# Reading an antibody interface on a TRASH domain protein

A glutamate on one of the target's helices reaches toward the antibody, and the backbone of the first heavy-chain loop meets it with hydrogen bonds. The target is a TRASH domain-containing protein from a marine sediment metagenome, and the binder is an antibody Fv. Every structure and binding outcome here is a prediction, with no experimental affinity data behind it.

Target: MMPLPPNTVEVKPENKCDVCGEKNARYYNITYYIHVCGMKCFEEFIVGYNREIEEISRKLLKPDETDAVRKEKDDL

Starting Fv: VH: QVQLKQSDAELVKPGASVKISCKASGYGQYVLLRHWVKQKPEQGLDWIGYINPYSGNTKYNEKFKDKVTLTADKSSSTASMHLNSLTSEDSAVYFCKRKQGNREYWGQGTTLTVSS VL: DILMTQSHKFMSTSVGDRVSITCKASQDVGSFLAWYQQKPGRSPKVLIYSATKRQTGVPDRFTGSGSGTDFTLTISNVQSEDLTDYFCQQDDSAPYTFGVGTKLELK

That glutamate is Glu52. Antibody residues are marked VH or VL and numbered sequentially along each chain; unmarked residues belong to the target. Each variant is built on and compared with the template, the best design so far.

## CDR-H1 and CDR-H3

The first substitution is VH tyrosine 30 to isoleucine, where the tyrosine lies against Glu52 and hydrogen-bonds to its backbone. The predicted hold on the target stays about as it was, and so does the template. Isoleucine keeps the packing without the bond, which suggests that bond is dispensable.

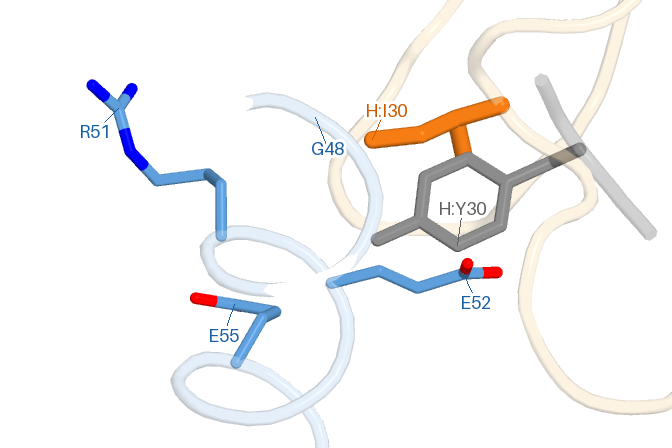
VH tyrosine 30 to isoleucine near Arg51, Glu52 and Glu55, with the old side chain gray, the new one orange and target residues blue. Here and below, any dashes link polar atoms that lie close in one sampled model; the description keeps to bonds found in a majority of the models.

Next come VH glycine 28 to serine, lysine 99 to arginine and glutamine 100 to asparagine. The glycine's backbone bonds to Glu52, the lysine meets Asn15 and Lys16 and pairs with Asp18, and the glutamine bonds to the Tyr32 backbone. Together they probably impair binding severely. No reliable pose emerges to show why such conservative changes cost so much.

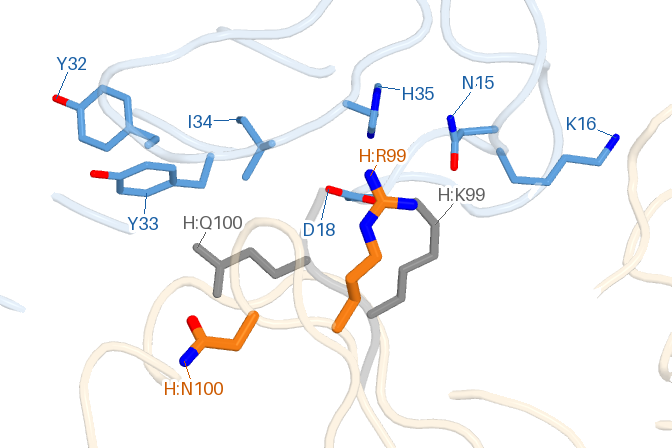
VH lysine 99 to arginine and glutamine 100 to asparagine, overlaid on the earlier pose near Asp18 and Tyr32.

VH leucine 32 to asparagine replaces a side chain resting on Asp18 and Phe45. Evaluated alone, it hurts predicted binding. Asparagine only grazes Asp18 and Ile34, and contacts with Glu22 and Glu52 weaken while VL gains some at Lys16 and Lys23. A short polar group likely cannot cover the Phe45 ring.

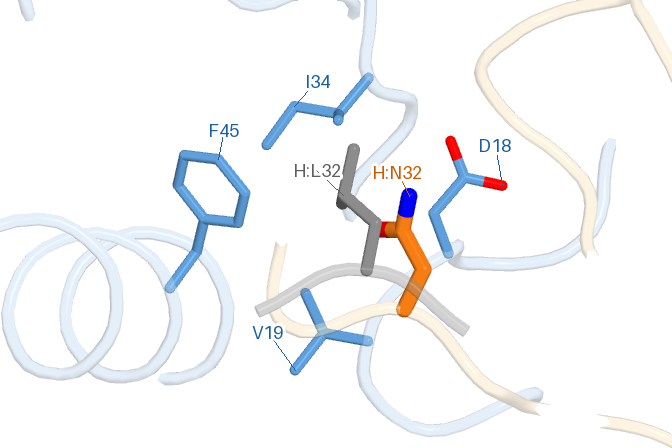
VH leucine 32 to asparagine beside Asp18, Ile34 and Phe45.

## Around the target's cysteine loop

VH tyrosine 50 to tryptophan arrives with VH asparagine 52 to glutamine. The tyrosine hydrogen-bonds to Glu22 and the Cys20 backbone, the asparagine to the Val19 backbone. Binding is expected to increase, and this becomes the template. Tryptophan packs against Glu22, while the longer glutamine bonds to Glu44. Either broader packing or extra reach could be responsible.

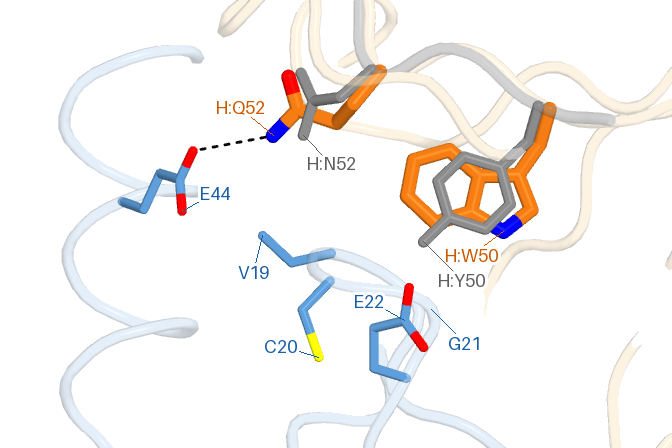
VH tyrosine 50 to tryptophan and asparagine 52 to glutamine near Val19, Glu22 and Glu44.

The next variant combines VH leucine 33 to tyrosine, VH tyrosine 54 to histidine and VL tyrosine 96 to phenylalanine. The original residues touch, respectively, Val19, the helix at Glu44, Gly48 and Arg51, and the Gly21 backbone. The computed result is a large loss, without a dependable pose. Crowding near Val19 or removal of the VL hydroxyl might contribute.

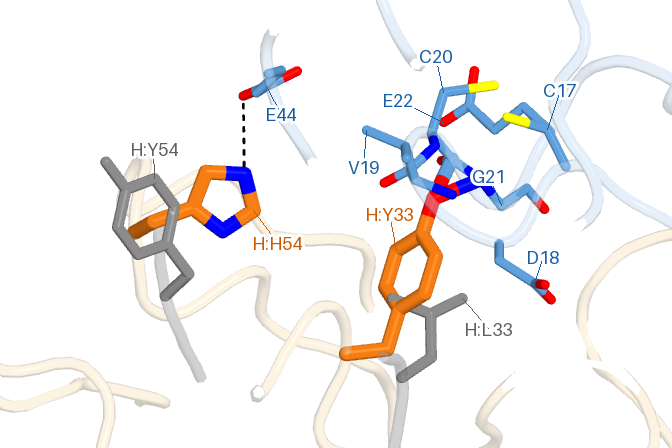
VH leucine 33 to tyrosine and tyrosine 54 to histidine near Val19, Gly21 and Glu44.

VH leucine 33 to serine is joined by VH asparagine 102 to glutamine and VL phenylalanine 32 to leucine. The leucine sits on Val19, the asparagine brushes Asn15 and His35, and the phenylalanine spans Pro13 through Lys16's loop segment and Asn24. The variant shows much poorer predicted binding. Its placement is uncertain, but shrinking two packing side chains plausibly leaves gaps.

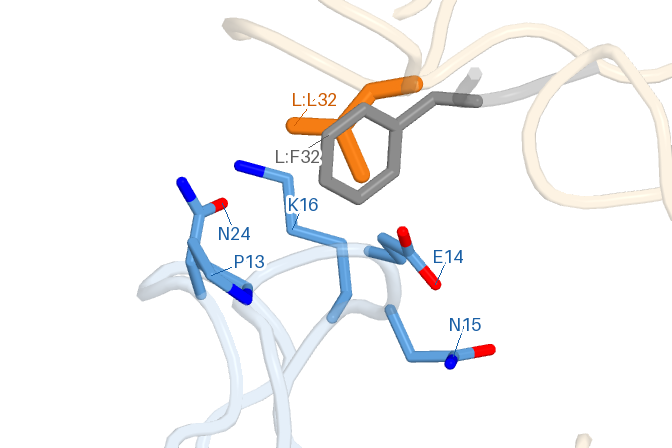
VL phenylalanine 32 to leucine beside Glu14, Asn15, Lys16 and Asn24.

## Along the helix face

VH tyrosine 27 to leucine comes with VH arginine 103 to lysine and VL serine 31 to histidine. The tyrosine covers Tyr49, Ile53 and Ile56, the arginine has no lasting contact, and the serine skims Glu14. The modelled hold becomes tighter, and all three substitutions are kept. Leucine retains Tyr49, lysine and histidine add little, and the VH Gly101 backbone bonds to His35. These contacts do not clearly explain the gain.

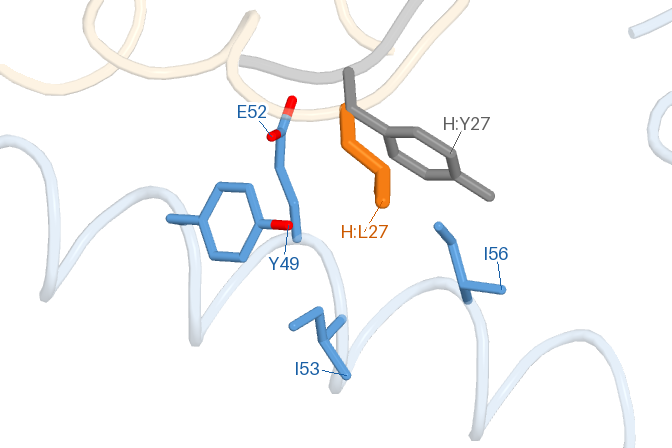
VH tyrosine 27 to leucine near Tyr49, Ile53 and Ile56.

VH leucine 27 to arginine and tyrosine 30 to phenylalanine alter the residue on Tyr49 and the one along Arg51 and Glu52. The pair probably impairs binding. Arginine scarcely meets Tyr49 or Glu52, and phenylalanine keeps the packing but loses a backbone bond to Glu52. Since isoleucine was tolerated at VH 30, placing a charge by Tyr49 is the likelier problem.

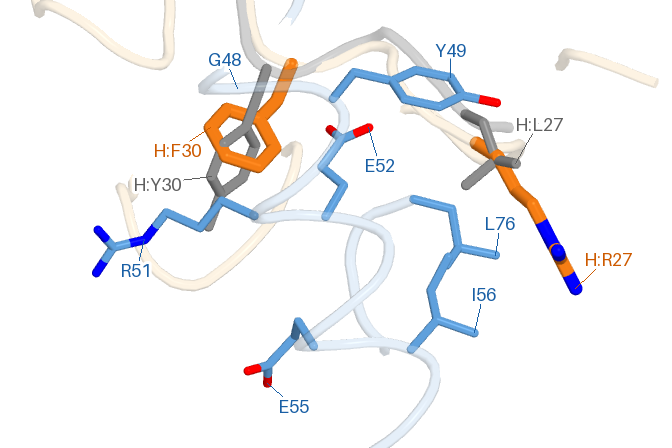
VH leucine 27 to arginine and tyrosine 30 to phenylalanine near Tyr49, Arg51 and Glu52.

VH glycine 28 to asparagine, VH valine 31 to tyrosine and VL lysine 53 to asparagine follow. The glycine bonds to Glu52, the valine nestles against Phe45 and Gly48, and the lysine forms a salt bridge with Glu14. In the model, the combination hurts binding. VH Asn28 keeps its bond and adds packing on Phe45 and Tyr49, but VH Tyr31 misses Phe45 and the salt bridge disappears. Those losses may outweigh the addition.

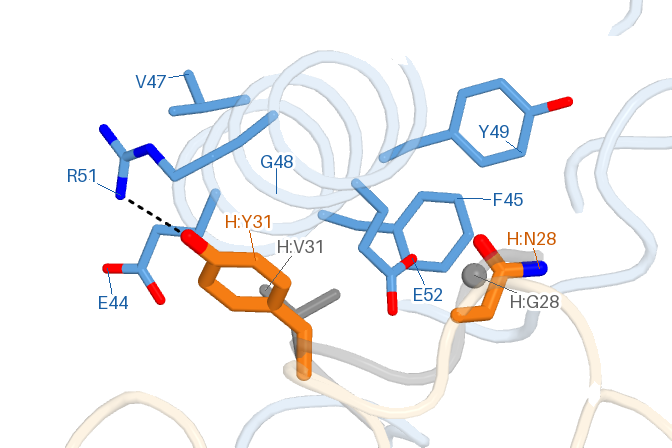
VH glycine 28 to asparagine and valine 31 to tyrosine near Phe45, Gly48, Tyr49 and Glu52.

## CDR-H2 and the neighboring loops

VH tryptophan 50 to tyrosine is paired with VH tyrosine 54 to serine. In this template the tryptophan lightly touches Cys20, Gly21 and Glu22, and the tyrosine lies on Glu44 and Gly48. Binding is expected to stay about level, so the template stands. VH Tyr50 recovers its hydrogen bonds, while serine hardly reaches Glu44. Neither original ring seems essential, though the effects could cancel.

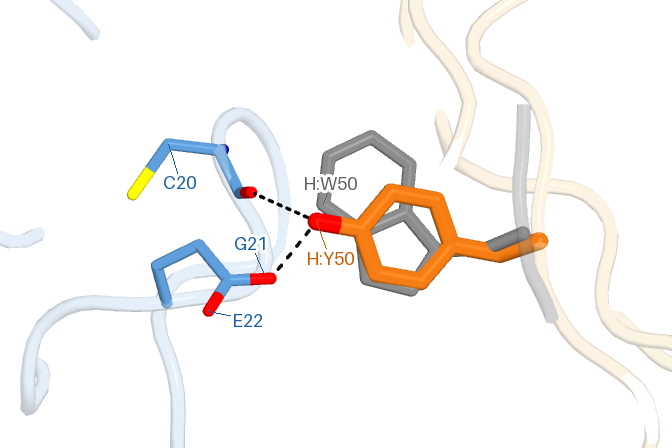
VH tryptophan 50 to tyrosine beside Cys20, Gly21 and Glu22.

Next are VH leucine 27 to methionine, tyrosine 54 to phenylalanine and glycine 101 to proline. The first two residues pack on the helix, and the glycine's backbone bonds to Asp18, Tyr33 and His35. The predicted result is a large loss, with no trustworthy pose. Proline is a natural suspect, since it lacks an amide hydrogen and constrains the backbone, but it is not tested alone.

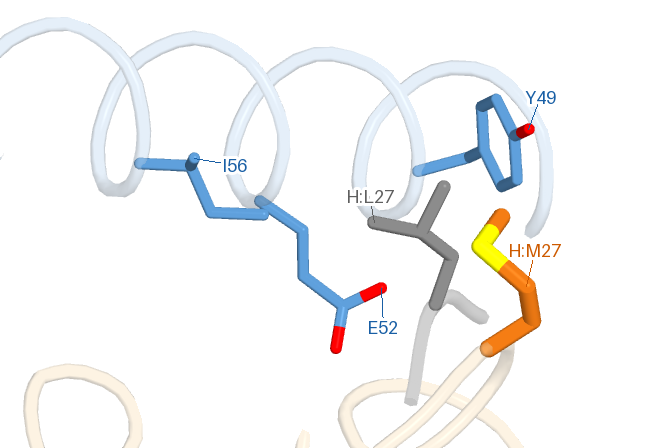
VH leucine 27 to methionine, overlaid on the earlier pose near Tyr49, Glu52 and Ile56.

VH tyrosine 54 to methionine changes only the ring over Glu44 and Gly48. This variant shows better predicted binding and becomes the template. Methionine settles on Gly48, and VH Trp50 now packs against Gly21. Glycine leaves the helix surface exposed, and a flexible nonpolar chain may fit it more closely than a ring.

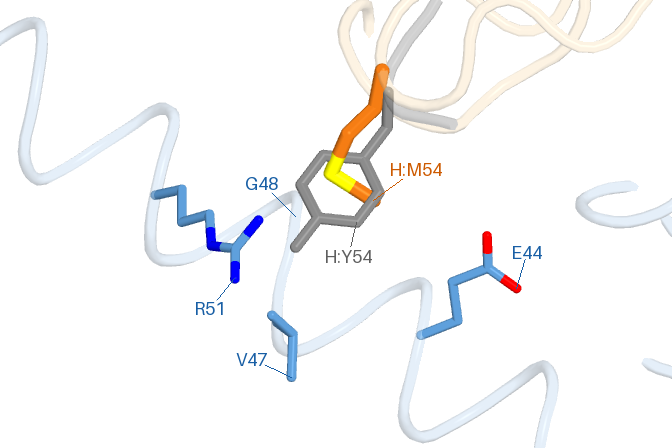
VH tyrosine 54 to methionine near Glu44, Gly48 and Arg51.

VH leucine 32 to alanine, tryptophan 50 to tyrosine and lysine 59 to arginine come together. The leucine contacts Asp18 and Phe45, the tryptophan covers Cys20 through Glu22, and the lysine pairs with Glu22. The modelled hold is far looser. Arginine preserves the salt bridge and tyrosine makes its earlier bonds, but alanine cannot reach Phe45. That echoes the asparagine variant and points tentatively to VH 32.

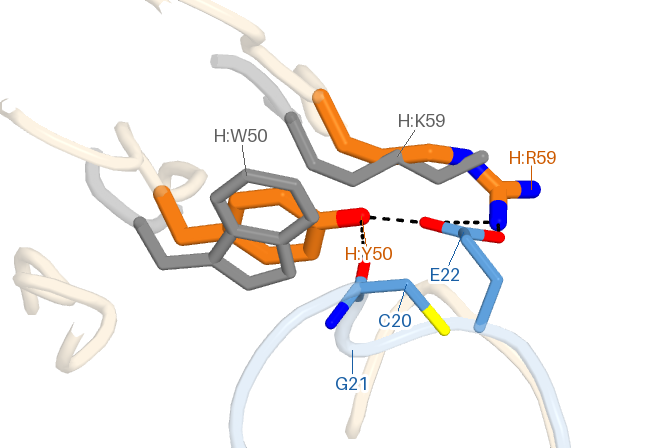
VH tryptophan 50 to tyrosine and lysine 59 to arginine beside Cys20, Gly21 and Glu22.

VH valine 31 to alanine and lysine 59 to proline replace the residue on Phe45 and Gly48 and the charged partner of Glu22. They probably impair binding. Alanine keeps only Phe45, proline makes no lasting contact, and VH Gln52 switches from Glu44 to the Val19 backbone. Lost packing and lost charge pairing could both matter.

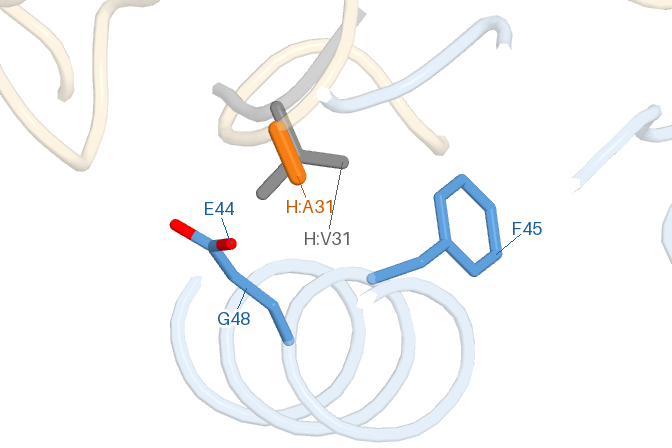
VH valine 31 to alanine near Glu44, Phe45 and Gly48.

## Between the helix and the strand

VH glutamine 29 to asparagine, VH leucine 32 to arginine and VL aspartate 92 to tyrosine form the next variant. The glutamine and aspartate use their backbones to bond to Glu52 and Lys16, respectively, and the leucine rests on Asp18 and Phe45. The set helps predicted binding and is carried forward.

Both backbone bonds persist. Arginine still packs on Phe45 and also bonds to the Tyr32 and Tyr33 backbones, while VH Tyr30 gains Glu55 and CDR-H3 gives up bonds to Tyr32 and Asp18. A long stem with a polar tip seems suited to this spot, although no variant isolates it.

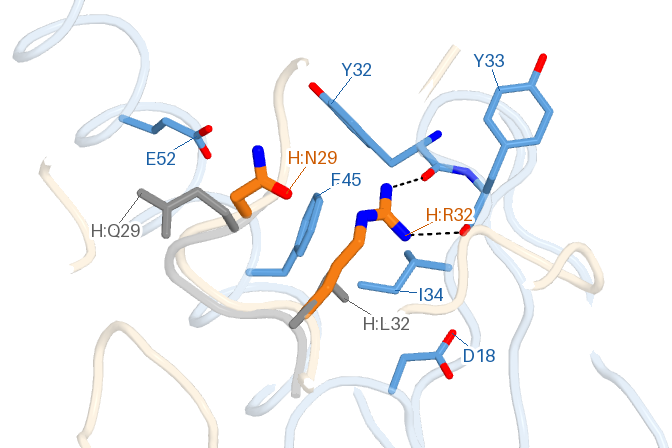
VH glutamine 29 to asparagine and leucine 32 to arginine near Tyr32, Tyr33, Phe45 and Glu52.

VH asparagine 29 to tyrosine, leucine 33 to alanine and lysine 59 to asparagine alter residues contacting Glu52, Asp18 and Glu22, respectively. Binding is expected to fall sharply, and the pose is unresolved. Trimming the leucine and removing the charge opposite Glu22 are both plausible causes.

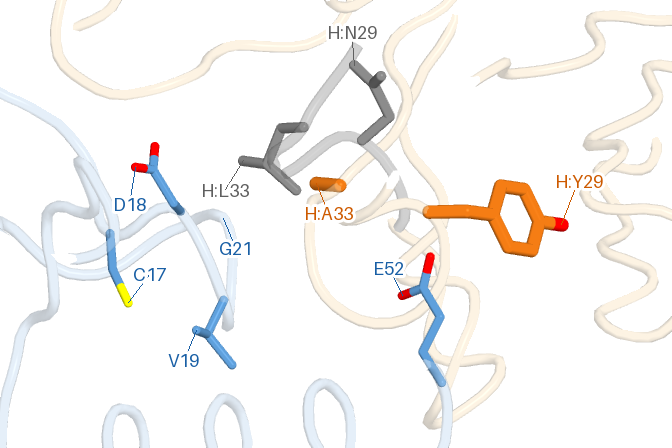
VH asparagine 29 to tyrosine and leucine 33 to alanine near Asp18, Val19 and Glu52.

VH valine 31 to glutamine accompanies VH lysine 59 to arginine and lysine 99 to leucine. The valine packs on Phe45 and Gly48, VH Lys59 pairs with Glu22, and VH Lys99 now only skirts Asn15 and Asp18. The computed result is a large loss, with no credible pose. A polar group on the nonpolar patch, or less positive charge near Asp18, might be responsible.

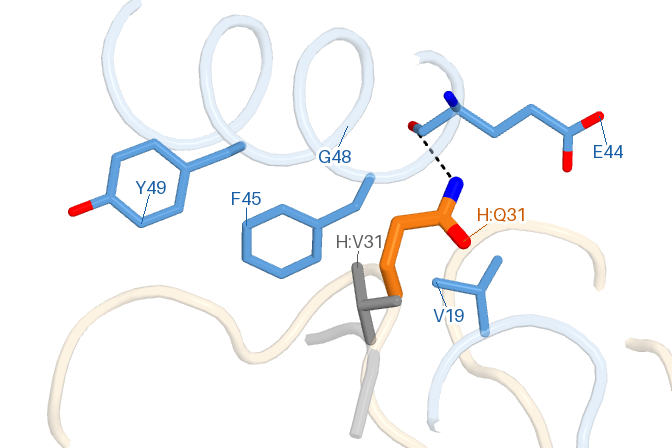
VH valine 31 to glutamine near Phe45, Gly48 and Tyr49.

VH glycine 28 to isoleucine, glutamine 52 to tyrosine and glutamine 100 to phenylalanine replace residues that bond to Glu52, bond to Glu44 and lean on Tyr33. The variant shows poorer predicted binding. Isoleucine packs on Tyr49 and Leu76, tyrosine on Val19 and phenylalanine on Tyr33. However, the Glu44 bond and the backbone bonds from VH 28 through 30 to Glu52 vanish, and extra packing apparently does not compensate.

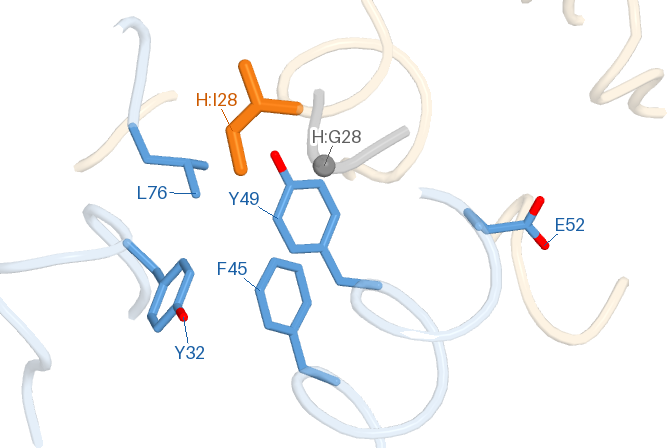
VH glycine 28 to isoleucine near Phe45, Tyr49, Glu52 and Leu76.

## What this target wants

The best design is the template that introduced VH Asn29, VH Arg32 and VL Tyr92. It is predicted to bind far better than the starting Fv, with a confidently modelled interface.

Final Fv: VH: QVQLKQSDAELVKPGASVKISCKASGLGNYVRLRHWVKQKPEQGLDWIGWIQPMSGNTKYNEKFKDKVTLTADKSSSTASMHLNSLTSEDSAVYFCKRKQGNKEYWGQGTTLTVSS VL: DILMTQSHKFMSTSVGDRVSITCKASQDVGHFLAWYQQKPGRSPKVLIYSATKRQTGVPDRFTGSGSGTDFTLTISNVQSEDLTDYFCQQDYSAPYTFGVGTKLELK

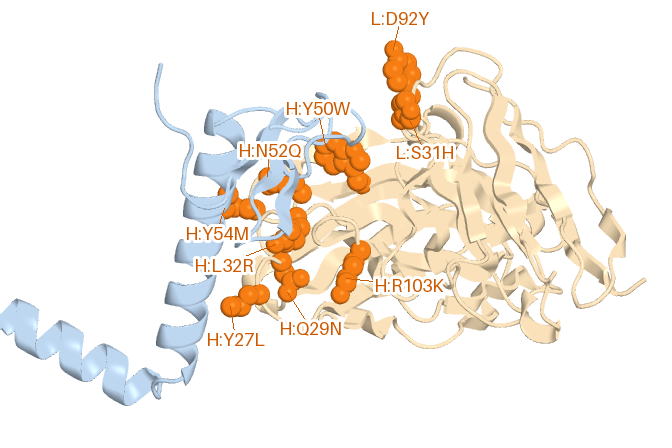
The final complex, with the target pale blue, the binder pale orange and side chains that differ from the start as orange spheres.

Along the helix, the predictions favor a CDR-H1 backbone that bonds to Glu52, with glycine at VH 28. They favor moderately sized nonpolar side chains nearby: VH Leu27 on Tyr49, VH Val31 on Phe45 and Gly48, and VH Met54 on Gly48. VH 32 appears to need enough length to reach Phe45, and arginine there also bonds to the Tyr32 and Tyr33 backbones.

Elsewhere, the favored design sets VH Lys59 against Glu22, VL Lys53 against Glu14 and VH Gln52 against Glu44. Aromatic rings at VH 50 and VL 32 cover the target's loops, while VH Gly101 pairs with the Tyr33 backbone.

The predictions argue against short side chains at VH 32 and against trading backbone bonds or salt bridges for bulk. Every variant that replaces VH Gly28, Val31, Leu33 or Lys99 fares worse in the models, but each carries other substitutions too, so those positions call for caution without being proven indispensable.